Student: The target is a glycogen debranching enzyme N-terminal domain-containing protein from unclassified Pseudoalteromonas.

Target sequence: MKNLFDNYTSAFNHLDSTAIADNYVIPCAINDSDGKQVYTSYEYLKEKFTVNMESLKTLGYQSAKYKIIKTMPMGEGATAVDISWRVYTTASNIEFKCLYICHLTDLGWKIFSANVYLD

Starting minibinder: MSAMIEISLKYLDFLKEFLDEEGFYYEIGPVDEDTGTVDVYFGPNPDNPDPDSKGFFFAFFEVNAEILKRE

A model of the two together, with the target as the first chain:
Amino acid sequence: MKNLFDNYTSAFNHLDSTAIADNYVIPCAINDSDGKQVYTSYEYLKEKFTVNMESLKTLGYQSAKYKIIKTMPMGEGATAVDISWRVYTTASNIEFKCLYICHLTDLGWKIFSANVYLD
Amino acid sequence: MSAMIEISLKYLDFLKEFLDEEGFYYEIGPVDEDTGTVDVYFGPNPDNPDPDSKGFFFAFFEVNAEILKRE
């Protein structure tokens, strides 16, 4: 899980929408700044992240850091990963949590779903 | 509450007015006097508990856009 989220975080820190999308399986389900969405193609997912990265760039995005709160194995091929994010921008910083369901694939662990949540 | 926006205290009144107008559920956390910042926490609205992260990020983006305009 650390390798997946290190790669994912590095992709965000470079504002690299292709590298971000490469951490997902298709189809995937994401509840984030775009609301609740299902992405049924890689091209659609990549476009979503391209728009998101353009918005972050406009806000003076600096970096993000994560902490794994908890992992929960779901058999051998899936794991739930609860993550705390801290995002730094020029004018403000935010913290939020996201629950990920990750699936083991031939290319390693990938994200099947991401759910930002308020608790 | 664990979702939060950390901002300079001088923008707190703007943030509160925006959040009140938009109907967000939030609490004001402690002021950090060393940095002049304040944490504003967001949680599920007990009267409408549908978990929708979209509103939290909308508040973040709008507040940052306004701060950048003023600076």
């Amino acid at each position: 899980m650390k390798n997946l989220f290190d790669n994912y975080t590095s992709a965000f820190n470079h504002l690299d929408s292709t590298a971000i999308a490469d951490n997902y399986v298709i189809p995937c389900a994401i509840n984030d700044s775009d609301g609740k969405q299902v992405y049924t193609s890689y091209e659609y997912l990549k476009e979503k992240f391209t728009v998101n990265m353009e918005s972050l760039k406009t806000l003076g995005y600096q970096s993000a850091k994560y902490k794994i709160i908890k992992t929960m194995p779901m058999g051998e091929g899936a794991t739930a990963v609860d993550i705390s994010w801290r995002v730094y921008t020029t004018a403000s910083n935010i913290e939020f949590k996201c629950l990920y369901i990750c699936h083991l694939t031939d290319l390693g662990w990938k994200i099947f779903s991401a759910n930002v949540y308020l608790d | 509450m664990s979702a939060m926006i950390e901002i300079s205290l001088k923008y707190l009144d703007f943030l509160k007015e925006f959040l009140d107008e938009e109907g967000f559920y939030y609490e004001i956390g402690p002021v950090d006097e060393d940095t002049g910042t304040v944490d504003v926490y967001f949680g599920p609205n007990p009267d409408n508990p549908d978990p929708d992260s979209k509103g939290f990020f909308f508040a973040f983006f709008e507040v940052n856009a306004e701060i950048l305009k003023r600076e």

The structures and binding outcomes discussed here are computed, not measured.

What does methionine in place of the binder's Phe56 do?

Tutor: It ranks worse. Phe56, in the second helix, lies against the target's Ile94, Phe96 and Leu118. Methionine keeps the latter two but loses Ile94, as does the binder's neighbouring Phe57. A flexible chain probably covers this hydrophobic patch less well than a broad ring.

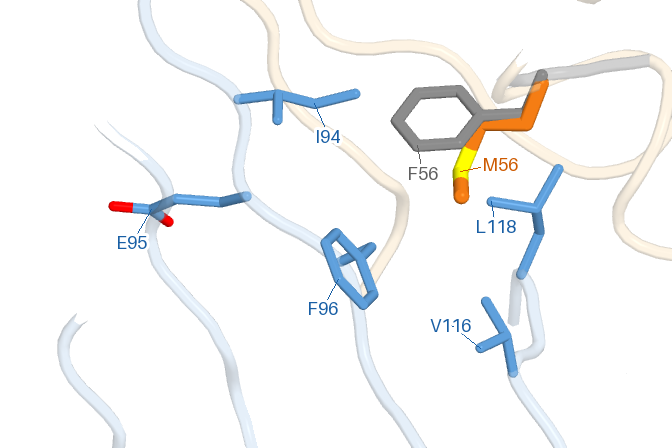
Methionine in place of Phe56 near target Ile94, Phe96 and Leu118, with the old side chain gray, the new one orange and target residues blue. Dashes in these pictures mark polar contacts in a single prediction; the text goes by what most predictions agree on, which may be fewer bonds.

Student: And lysine in place of Glu6, on the first strand?

Tutor: That ranks far lower. Glu6 forms a salt bridge with the target's Arg86 and hydrogen-bonds to its Asn93 through both backbone and side chain. With lysine, no reliable bound arrangement emerges. A positive charge facing Arg86 is a likely cause.

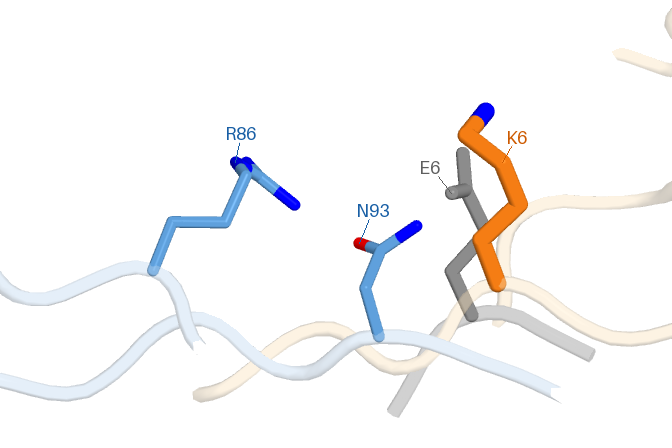
Lysine in place of Glu6, with target Arg86 and Asn93.

Student: What about alanine in place of Ser2?

Tutor: The mutation is predicted to weaken binding. Ser2, in the opening loop, rests against the target's Lys97 and hydrogen-bonds to its Asp119. Alanine only grazes Asp119, suggesting that the hydroxyl helps secure this end of the binder.

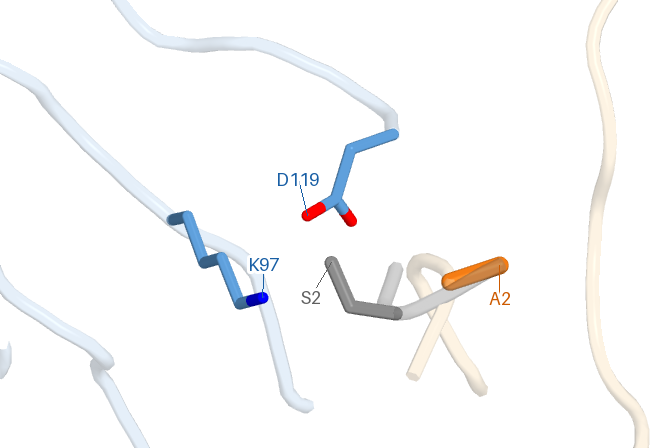
Alanine in place of Ser2, with target Lys97 and Asp119.

Student: How does arginine in place of Ser53 fare?

Tutor: It ranks lower. Serine, in the second helix, hydrogen-bonds to the target's Asn31 and touches Val116. Arginine gives up the Asn31 bond, although it bonds to the Val116 backbone and reaches Tyr117. The site may be too tight to hold a long, charged side chain comfortably.

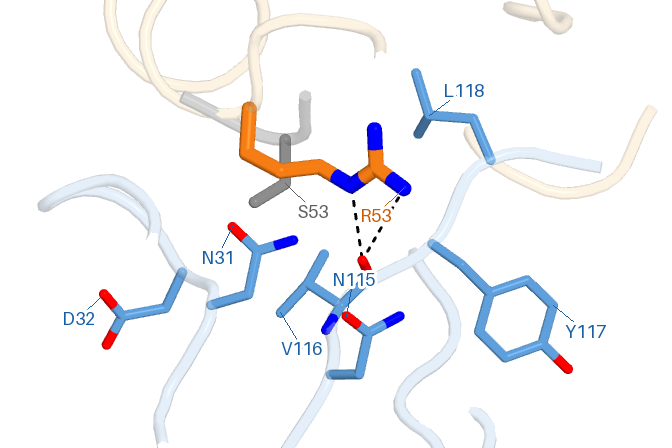
Arginine in place of Ser53, with target Asn31, Val116 and Tyr117.

Student: Leucine in place of Val63, in the same helix?

Tutor: This candidate ranks worse. Neither residue keeps in contact with the target. Elsewhere, the binder's Glu6 loses its packing against target Asn93, but the contacts don't explain how that follows.

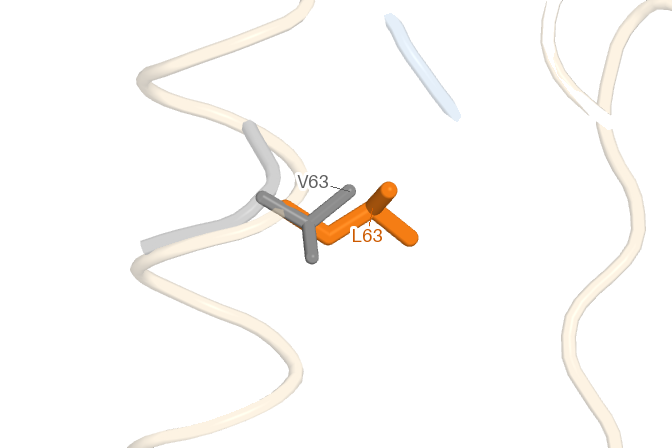
Leucine in place of Val63, with no target residue close enough to draw.

Student: What happens with arginine in place of Phe57?

Tutor: Binding is predicted to weaken greatly. From the second helix, Phe57 spans the target's Asp32, Ser33, Ile94, Phe96 and Val116. The arginine candidate has no dependable docked structure, probably because it puts a charge where a ring covered largely nonpolar surface.

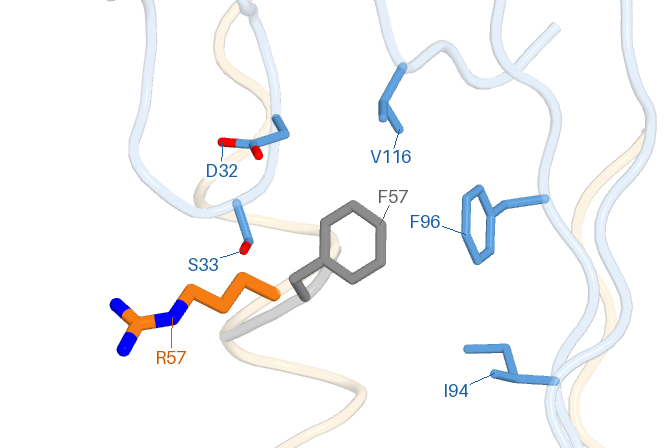
Arginine in place of Phe57, with target Asp32, Ser33, Ile94, Phe96 and Val116.

Student: And valine in place of Ile7?

Tutor: It ranks better and becomes the baseline. Ile7, on the first strand, only brushes the target's Ser92, and the smaller valine makes no lasting target contact. Those contacts leave the gain unexplained.

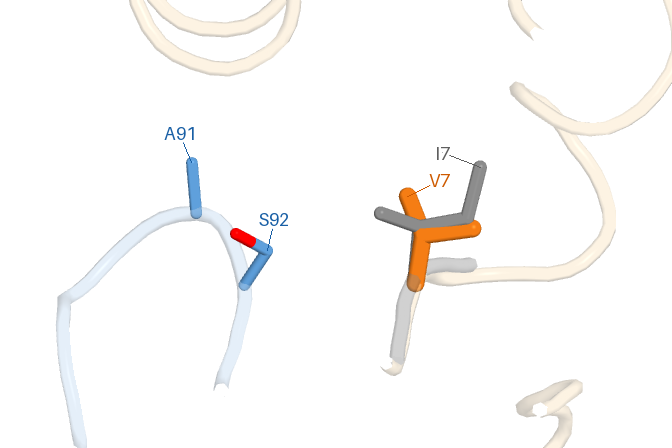
Valine in place of Ile7, with target Ala91 and Ser92.

Student: What about alanine in place of Ser53?

Tutor: This is predicted to strengthen binding, so the baseline now carries both Val7 and Ala53. In the Val7 design, serine's side chain bonds to the target's Asn31 and Val116 backbone. Alanine loses those bonds but keeps its own backbone bond to Asn31 and still nestles against Asp32 and Val116. Given the arginine result, small size seems to matter more than side-chain hydrogen bonding. Alanine also favors helices.

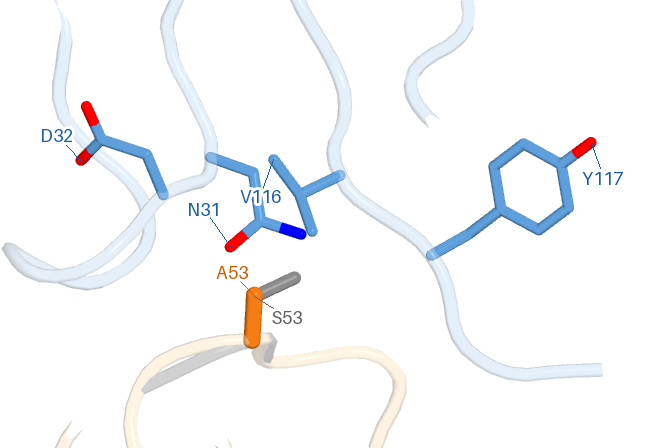
Alanine in place of Ser53, with target Asn31, Asp32 and Val116.

Student: How about glutamine in place of Asp50?

Tutor: It ranks below the baseline. Asp50, in the loop before the second helix, forms a salt bridge with the target's Lys36, whereas glutamine just skims Leu118. The binder's Pro51 and Ala53 also lose their backbone bonds to target Asn31, and its Asp52 leaves Lys36. The longer side chain may shift the loop.

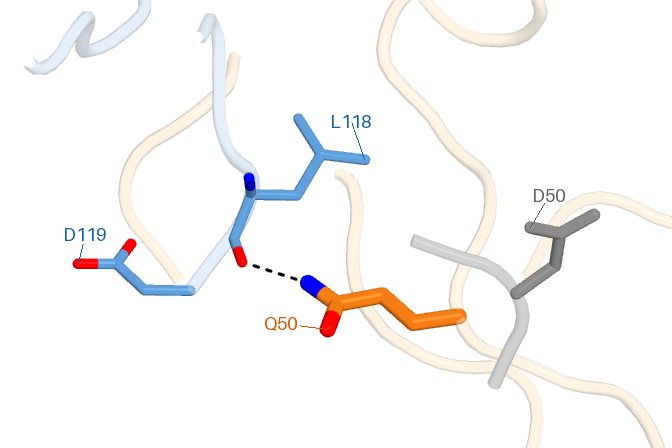
Glutamine in place of Asp50, with the old binder laid onto the new pose beside target Leu118 and Asp119.

Student: Arginine in place of Pro44?

Tutor: That candidate ranks worse. This loop proline sits against the target's Leu118 and Asp119, which arginine hardly reaches. The binder's Pro51 and Ala53 again lose their bonds to target Asn31. Even with an acidic residue nearby, a long, charged chain seems a poor substitute for compact nonpolar contact.

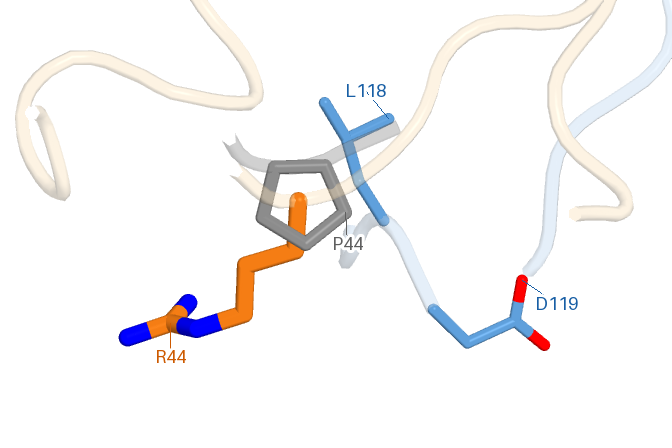
Arginine in place of Pro44, with target Leu118 and Asp119.

Student: What does glutamine in place of Glu6 do?

Tutor: It ranks about the same, and the baseline keeps Glu6. Glutamine replaces the salt bridge to the target's Arg86 with a hydrogen bond and preserves the Asn93 contacts. Negative charge therefore looks optional. Both residues can accept a hydrogen bond from arginine, which lysine's charged side chain cannot.

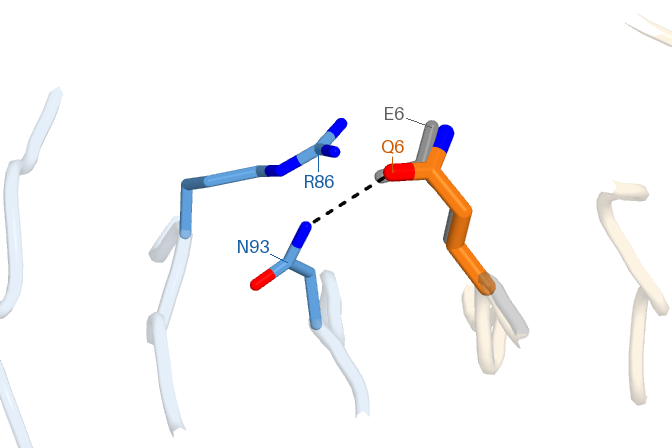
Glutamine in place of Glu6, with target Arg86 and Asn93.

Student: And glutamate in place of Phe56?

Tutor: It ranks far worse, with no trustworthy placement on the target. The ring's packing against the target's Ile94, Phe96 and Leu118 is given up, and burying a carboxylate among those residues would probably be costly.

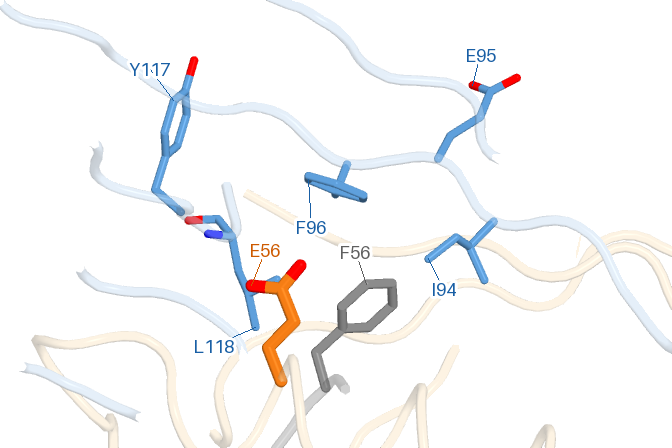
Glutamate in place of Phe56, laid onto the earlier design's pose beside target Ile94, Phe96 and Leu118.

Student: What about aspartate in place of Phe14, in the first helix?

Tutor: The mutation is predicted to weaken binding sharply. Neither side chain has a persistent target contact, so the interface offers no explanation. Phenylalanine may support the binder's own fold, which a small, charged residue could disturb.

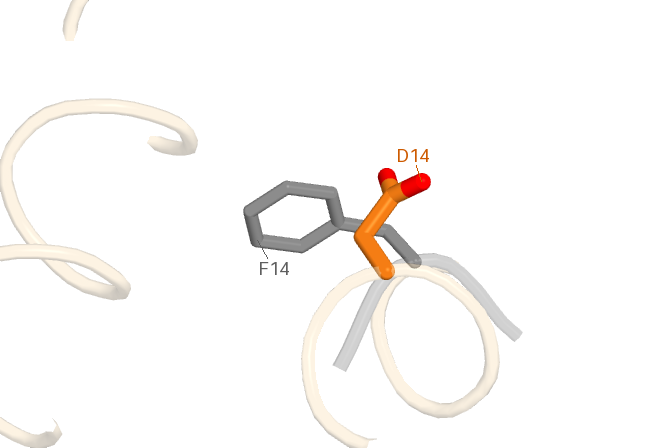
Aspartate in place of Phe14, with no target residue close enough to draw.

Student: Isoleucine in place of Pro44?

Tutor: Predicted binding is essentially unchanged, and Pro44 stays. Isoleucine loses the target's Asp119 but still leans on Leu118. Set beside arginine, this suggests that nonpolar contact with Leu118 matters more than proline's ring.

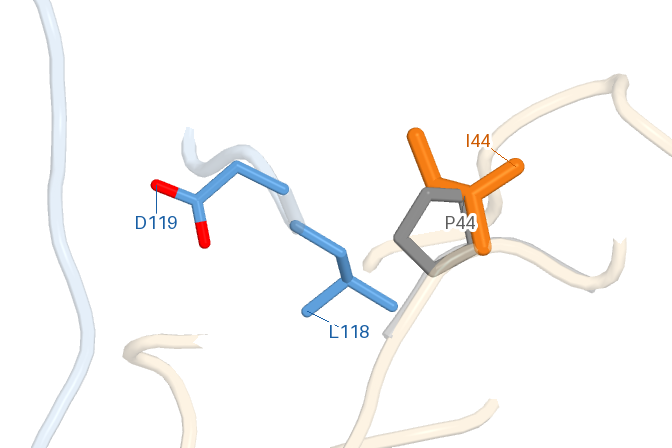
Isoleucine in place of Pro44, with target Leu118 and Asp119.

Student: How does leucine in place of Phe56 fare?

Tutor: It ranks far lower. Leucine holds the target's Ile94 but loses Phe96 and Leu118, and new backbone bonding between binder Ser2 and target Asp119 evidently does not compensate. Since methionine also covers only part of the patch, hydrophobicity alone seems insufficient without the ring's breadth.

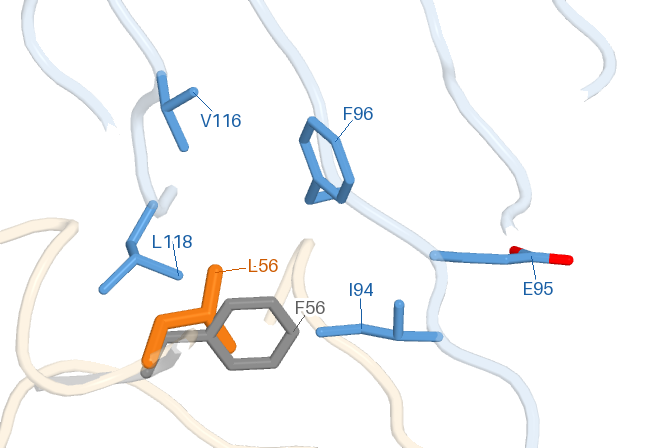
Leucine in place of Phe56, with target Ile94, Phe96 and Leu118.

Student: And tyrosine in place of Gly43?

Tutor: This ranks much worse. The loop glycine lightly touches the target's Leu118 and Asp119, while tyrosine finds no stable contact. The binder's Met1 gains a backbone bond to target Lys97, but its Ser2 and Pro44 lose their hold on Asp119. The loop may need glycine's small size or backbone freedom.

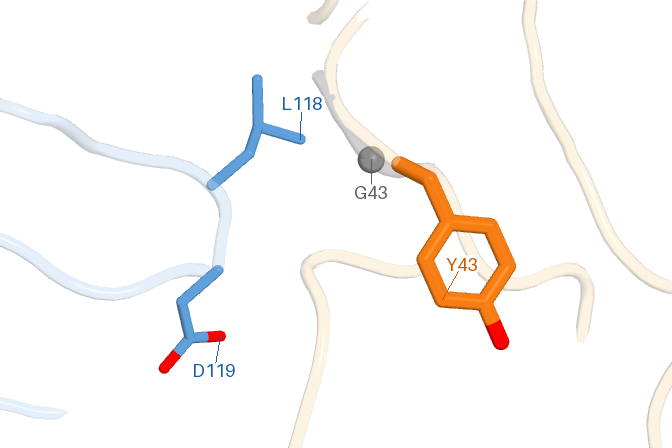
Tyrosine in place of Gly43, with target Leu118 and Asp119.

Student: What happens with asparagine in place of Asp50?

Tutor: It ranks roughly level, so Asp50 stays. Asparagine loses the salt bridge to the target's Lys36 and has no regular target contact, so that bridge alone is unlikely to explain the glutamine result. Both amides cost the binder its Pro51 bond to target Asn31, but asparagine preserves the one from Ala53. Length may matter more than charge.

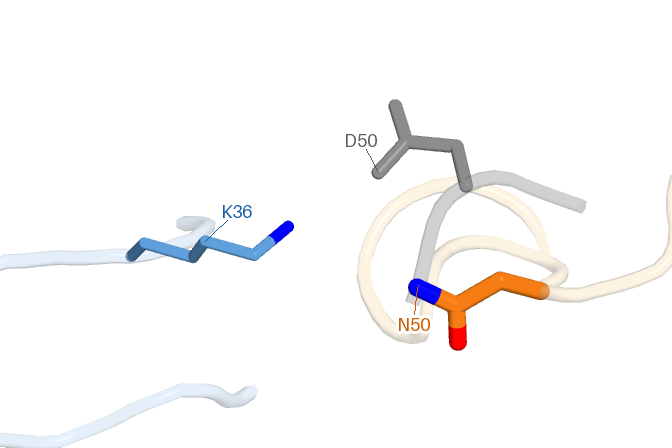
Asparagine in place of Asp50, with target Lys36.

Student: Which design ranks highest overall?

Tutor: The one with valine in place of Ile7 and alanine in place of Ser53. It ranks far better than the start, and its interface is predicted with confidence.

Final sequence: MSAMIEVSLKYLDFLKEFLDEEGFYYEIGPVDEDTGTVDVYFGPNPDNPDPDAKGFFFAFFEVNAEILKRE

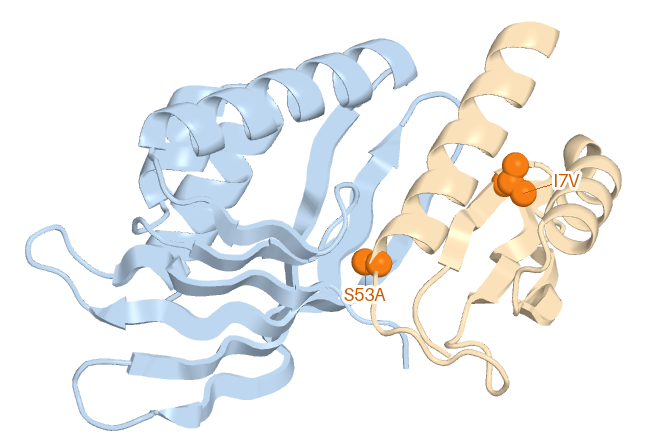
The final complex, with the target pale blue, the binder pale orange and the side chains that differ from the start as orange spheres.

Student: What does this target want from a binder?

Tutor: The predictions favor aromatic rings at binder positions 56 and 57, covering the target's Ile94, Phe96, Val116 and Leu118. Further along that helix, Phe60, Phe61, Asn64, Ile67 and Leu68 meet the surface around target Leu59, Thr89 and Ala91, though none is varied here. The binder's first strand pairs with target Asn93 and Glu95, with glutamate or glutamine at position 6 facing Arg86.

Around that core, the predictions favor serine at binder position 2, valine at 7, glycine at 43, proline or isoleucine at 44, aspartate or asparagine at 50, and alanine at 53. They disfavor charge on the hydrophobic patch, lysine facing target Arg86, and long or bulky replacements at 43, 44, 50 and 53. They also favor keeping the binder's Phe14 and Val63, even though neither steadily touches the target.